# Side-chain swaps in a minibinder against a CesT family protein

The target was a Burkholderiales protein of the Tir chaperone (CesT) family, possibly a single domain of the full protein. Its site combined a hydrophobic surface, built from helices and strands, with neighbouring loops and a rim of charged side chains.

Target sequence: MKQPHGTKSPQASLRLRARAQLLLTSLRVFMAVASFQDLCAGLCDLVNVPTPTLGEDALGRVGFHVVVRGATVNLVHCPHACPDHVFVLFEFGPVGQSGPDSFADLQALLDANFVLLQVNPPVFSRNPATGEAVLQYVFQLFDASPHDLHALIERGVQMVERWHADATDVDADVGQAALLTHNPPARDISQFA

Starting minibinder, 63 residues: MRIFRAPPGIYSSKDPDGKRVIAEFLAAAIDRAAPHDRARSFWRWNLRLLREGLIDFTLYVAP

Here is the predicted structure of the unmutated complex.
Amino acid sequence: MKQPHGTKSPQASLRLRARAQLLLTSLRVFMAVASFQDLCAGLCDLVNVPTPTLGEDALGRVGFHVVVRGATVNLVHCPHACPDHVFVLFEFGPVGQSGPDSFADLQALLDANFVLLQVNPPVFSRNPATGEAVLQYVFQLFDASPHDLHALIERGVQMVERWHADATDVDADVGQAALLTHNPPARDISQFA
Amino acid sequence: MRIFRAPPGIYSSKDPDGKRVIAEFLAAAIDRAAPHDRARSFWRWNLRLLREGLIDFTLYVAP
């Protein structure tokens, strides 16, 4: 069966429309979003996972997480207190354990904050509920895109991977560290997932 | 034991000379930490992050 010269087939026209839709979807992840829900949806598209339905906890916070190469990345949005910002949390394992060197670990986190002098610096802290060391970023919700968030998450996950690789190189402390990292998967600050 | 020394100023990891100075600061921090402390592992990790460009550092050296 021979198609006429100069006339598009219905199948070729359908494929052109499908390519246009894919391009438009791809471009949206480079655009600023209107809400935290839209930001999370764009990120989920970039990492090819379904977007969950988000809701507020009892304190009015909205939590969301993704898992990238085994690392859990927590996002916390406080729409009533900090409507323009999202907190992005990377956790690195326990710090400040009981013992003679627990102060030195905490002092190192504080000292590292001093060498991060920049506009909108990340902050090292300790999650008081879990005892985990945290590197916290403040992400501008309305002036950045899902692509910008994904780039931040990728850098943070690489930092987590380097931390665990370095811990493997100094296995003398493995026994005590293994006891403290037994339950790593539930780091939902907002209790939403 | 590495000892940190640099002229007064502000050093940025985005500049190659600044990156070298900050790496020397972090190397000295590693040496000052006790060998069994997790603080030593933490400073080694920061030095690795600097070298791989995963985080930006700024160091202020007072007059």

All structures were predicted, and all binding outcomes were computed from them rather than measured.

In the starting model, the binder's second helix lay across target residues including Ala108, Phe124, Met159 and Trp163. The loop and strand after it ran alongside the target from Val115 to Gln118. Each step made one swap in the parent, meaning the best design up to that point, and was compared with it.

## Step 1: F42Y

Phe42, in the binder's second helix, packed against the target's Ala108, Leu109, Ala112 and Phe124. With tyrosine in its place, the modelled interface deteriorated sharply, and the binder could no longer be placed reliably. The added hydroxyl probably carried a cost in such nonpolar surroundings. The starting design remained the parent.

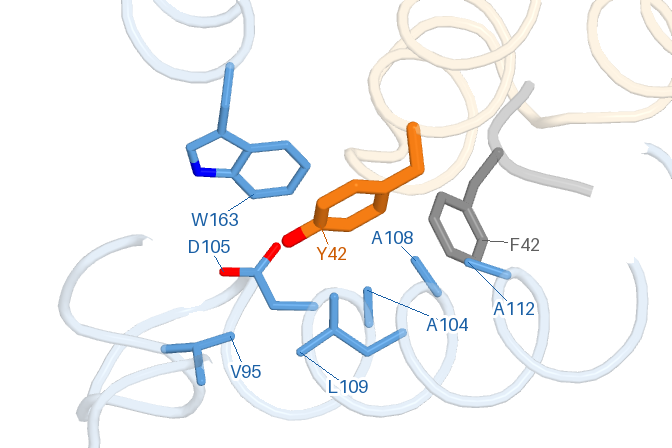
F42Y, with the old side chain in gray, the new one in orange and target residues including Ala108, Leu109 and Ala112 in blue. Each close-up shows one of several predicted models, with close polar atoms joined by dashes; the description keeps to bonds found in a majority of the models.

## Step 2: W45D

One helical turn along, binder Trp45 touched the target's Phe92, Phe124, Met159, Arg162 and Trp163 and hydrogen-bonded to the Met159 backbone. Aspartate brought a large predicted loss and was dropped. No dependable pose emerged, plausibly because a small charged group could neither fill the ring's space nor donate its hydrogen bond.

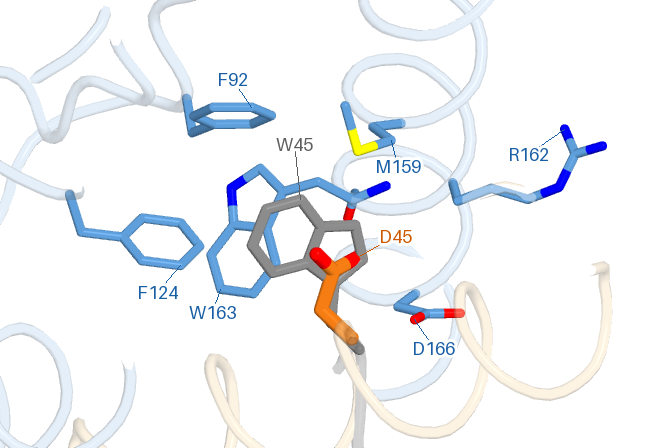
W45D overlaid on the parent's pose, among target Phe92, Phe124, Met159 and Trp163.

## Step 3: S41K

Ser41, on the same binder helix, rested against target Trp163. The modelled interface improved greatly with lysine. Lys41 kept that packing and added a hydrogen bond to the Trp163 backbone, while binder Arg48 gained a salt bridge to target Asp169. Lysine's length probably let it lie along the ring and still reach the backbone with its amine. This variant became the parent.

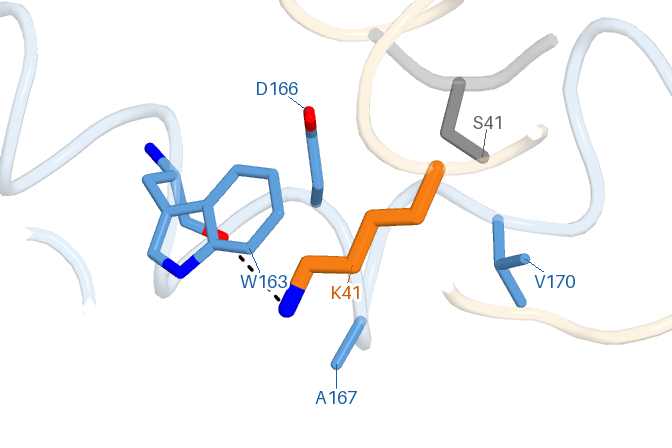
S41K beside target Trp163, Asp166, Ala167 and Val170.

## Step 4: W45Y

Here tyrosine replaced binder Trp45, which sat among the target's Phe92, Phe124 and Trp163 and bonded to the Met159 backbone. The predicted loss was large, leaving no trustworthy pose, and tryptophan stayed. An aromatic ring alone was apparently insufficient: the site seemed to favor the broader indole, its NH donor, or both.

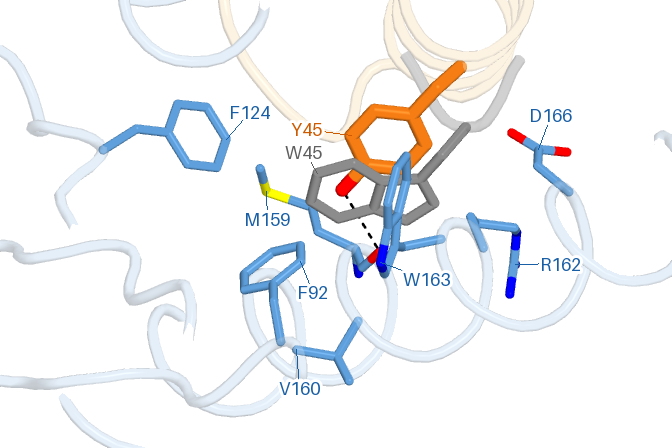
W45Y with target Phe92, Phe124, Met159, Arg162 and Trp163.

## Step 5: H36L

His36, in the binder loop before the second helix, only grazed target Asp101. Swapping it for leucine made the modelled interface deteriorate severely, and the binder's position became uncertain. So faint a contact did not explain so large an effect. The parent was kept.

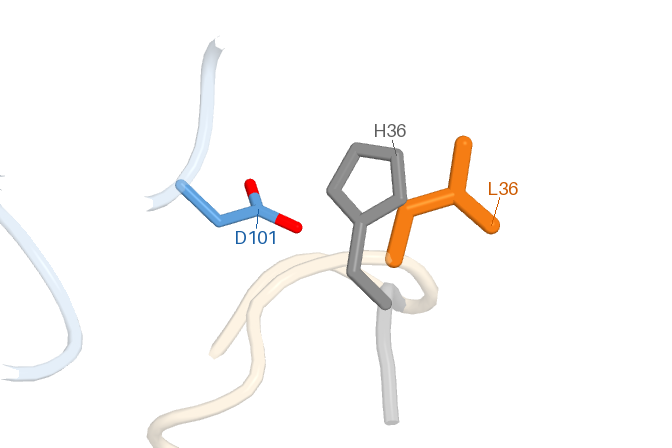
H36L overlaid on the parent's pose, near target Asp101.

## Step 6: R48D

Arg48, in the binder's second helix, leaned on target Arg162 despite their shared positive charge and formed a salt bridge with target Asp169. Reversing its charge produced a large predicted loss, with no convincing pose, and was not carried forward. Any attraction to Arg162 may have been outweighed by lost packing and by repulsion from the target's Asp166 and Asp169.

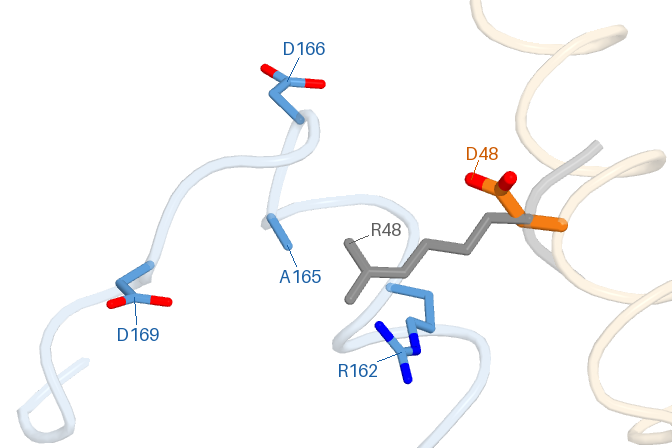
R48D near target Arg162, Asp166 and Asp169.

## Step 7: D37L

Asp37, early in the binder's second helix, had no consistent target contact in the parent, although it had lain near target Asp101 in the starting model. Leucine gave a clear predicted gain, and S41K/D37L became the parent.

Leu37 itself merely brushed Asp101, and most of the change came elsewhere. Binder His36 now hydrogen-bonded to Asp101 and touched target Ala104, and binder Arg44 paired with target Asp166. Salt bridges from binder Arg38 to target Asp105 and from binder Arg48 to target Asp169 disappeared. Removing a negative charge probably helped this end of the helix settle against an acidic part of the target.

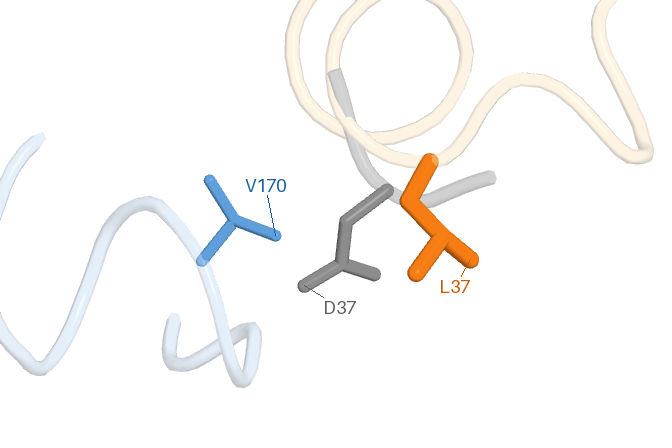
D37L, shown with target Val170.

## Step 8: T58W

Thr58, in the binder's second strand, shared a backbone hydrogen bond with target Val115. It also touched target Leu117 and bonded to its backbone. The modelled interface deteriorated heavily with tryptophan, so the parent stood. No reliable placement was found, perhaps because the bulky ring could not fit where the two backbones ran close together.

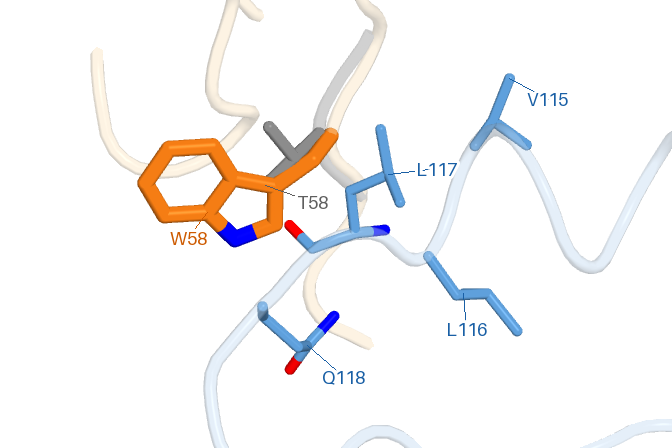
T58W overlaid on the parent's pose, along target Val115 to Gln118.

## Step 9: T58Y

Tyrosine next replaced binder Thr58, the partner of target Val115 and Leu117. A large predicted loss followed, and threonine was retained. Tyr58 kept the Val115 bond and lay against target Leu117 and Gln118, but lacked the bond to the Leu117 backbone.

Binder Ala39 gained contact with target Ala104. However, hydrogen bonds from binder Arg38 to target Pro94 and from binder Asp56 to Gln118 vanished, as did the packing of binder Phe42 on target Phe92. Both aromatic swaps suggested that a compact side chain with a hydroxyl near the backbone suited this position.

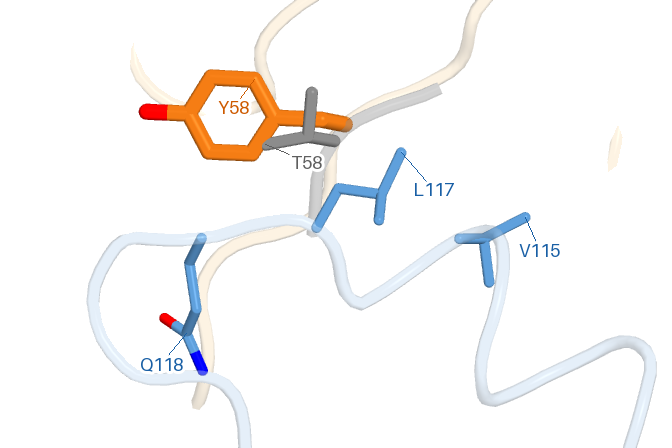
T58Y beside target Val115, Leu117 and Gln118.

## Step 10: K41H

Binder Lys41 lay against target Trp163 and Asp166 and hydrogen-bonded to the Trp163 backbone. Histidine caused a steep predicted loss, left the pose unresolved and was set aside. Being shorter and mostly neutral, it probably shared serine's inability to supply lysine's reach and charge.

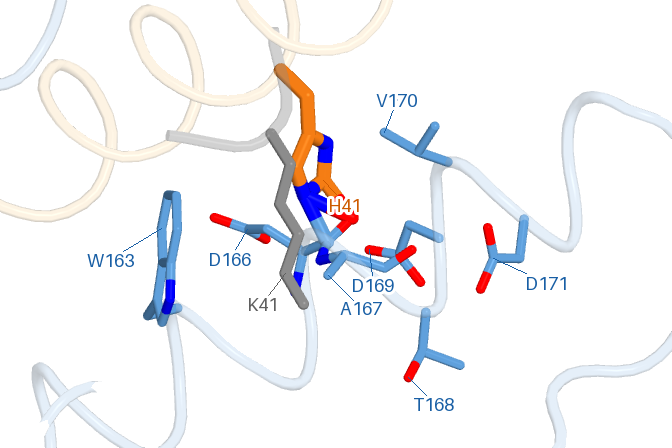
K41H with target Trp163 and Asp166 through Asp171.

## Step 11: L54I

Leu54, in the loop after the binder's second helix, contacted target Gln158 and Met159. On changing to isoleucine, the modelled interface deteriorated greatly. Ile54 touched Gln158 and target Arg162 but left Met159. Binder Ile55 also lost target Leu116, although binder Ala39 reached target Ala104. Branching closer to the backbone may have disturbed the loop's hydrophobic fit. Leucine stayed.

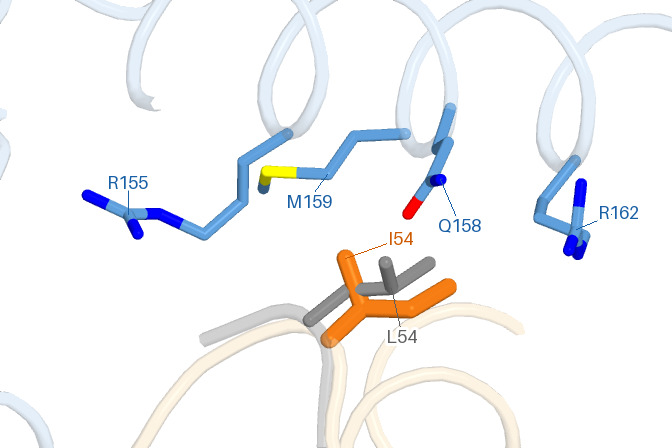
L54I among target Arg155, Gln158, Met159 and Arg162.

## Step 12: H36E

In this parent, binder His36 hydrogen-bonded to target Asp101 and nestled against it and Ala104. Glutamate led to a large predicted loss without a settled pose, and was discarded. Repulsion from Asp101 was a likely contributor, but the earlier loss with neutral leucine suggested that histidine's own shape or hydrogen bonding also mattered.

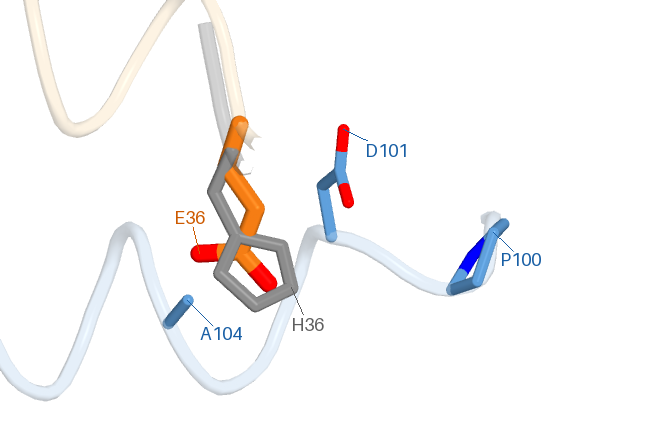
H36E overlaid on the parent's pose, near target Pro100, Asp101 and Ala104.

## Step 13: F57I

Phe57, just before the binder's second strand, covered target Val115 and Leu116. The predicted loss with isoleucine was large, and the parent was unchanged. Ile57 still touched both residues, and binder Ala39 and Lys41 picked up target Ala104 and Val170, respectively. Yet binder Asp56 lost its backbone bond to target Gln118, and binder Phe42 parted from target Phe92. The flat ring may have held the loop in position, though its direct contacts did not explain the result.

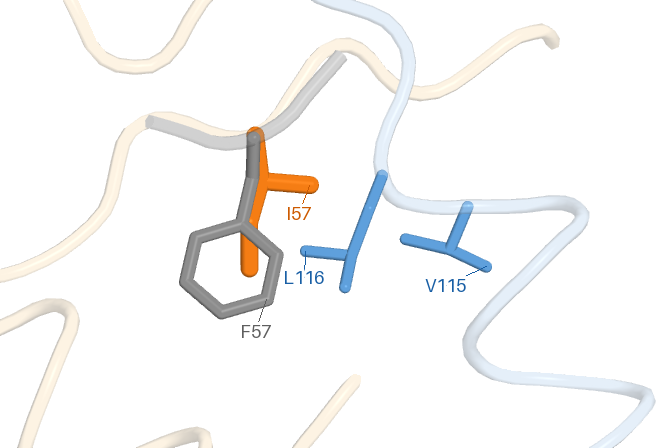
F57I against target Val115 and Leu116.

## Step 14: F42Y

This swap recurred in the S41K/D37L parent, where binder Phe42 touched target Phe92, Ala108, Leu109, Ala112, Phe124 and Trp163. Again the modelled interface deteriorated sharply, and phenylalanine was kept.

This time the binder shifted, with Tyr42 gaining target Val95 but leaving Phe92, Ala112 and Phe124. Binder Leu37, Arg38 and Ala39 made new interactions with target Asp101, Asp105 and Ala104, respectively, while binder His36 stopped packing on Asp101 and binder Asp56 lost its bond to target Gln118. Making room for the hydroxyl apparently cost more than the new edge contacts returned.

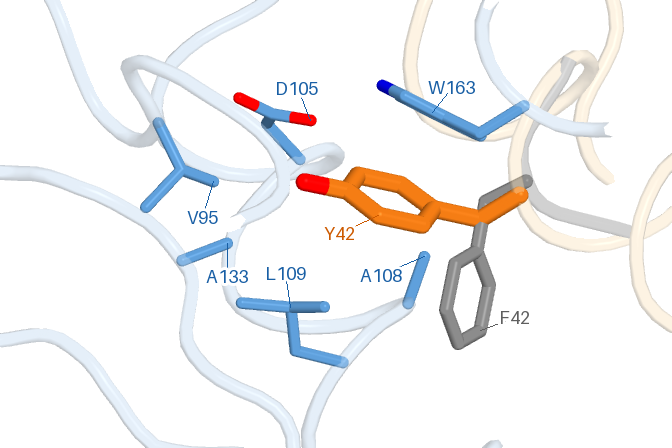
F42Y with the parent overlaid on the variant's pose, among target Val95, Ala108, Leu109 and Trp163.

## Step 15: L49P

Leu49, within the binder's second helix, sat against target Met159. Proline resulted in a large predicted loss, with no credible pose, and was not adopted. Lacking a backbone NH, it probably distorted the helix that presented much of the interface.

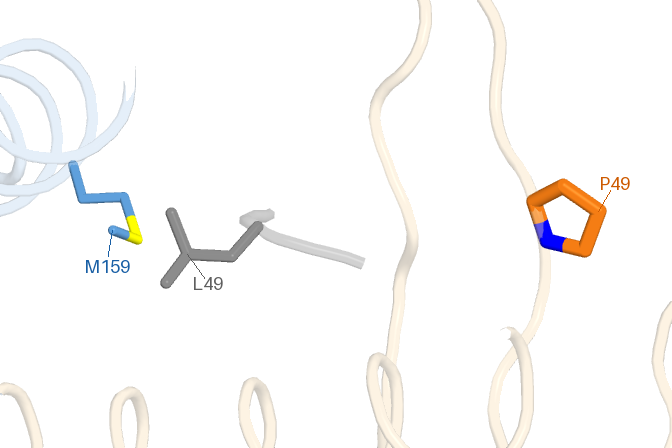
L49P overlaid on the parent's pose, beside target Met159.

## The resulting design and the target's preferences

The best design overall was S41K/D37L, a large predicted gain over the start.

Final sequence: MRIFRAPPGIYSSKDPDGKRVIAEFLAAAIDRAAPHLRARKFWRWNLRLLREGLIDFTLYVAP

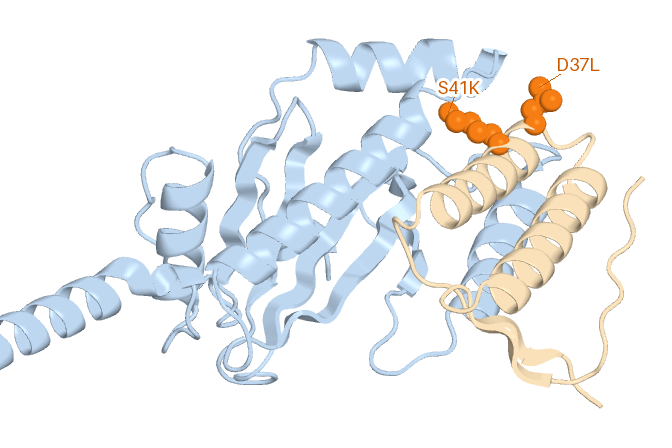
The final complex, with the target in pale blue, the binder in pale orange and the S41K/D37L side chains as orange spheres.

The predictions favored a binder helix with a hydrophobic centre: phenylalanine at 42 and tryptophan at 45, flanked by Leu49 and the untested Trp43. Along the adjoining loop and strand, they favored leucine at 54, phenylalanine at 57 and a compact, hydrogen-bonding threonine at 58. At the target's acidic edges, the preferred binder residues were histidine at 36, uncharged leucine over aspartate at 37, and long, positive side chains at 41 and 48.

The models disfavored acidic side chains at binder positions 36, 37, 45 and 48, bulky aromatics at 58 and proline at 49. Even the conservative swaps F42Y, W45Y and L54I brought large predicted losses, suggesting that this site called for closely matched shape as well as hydrophobicity.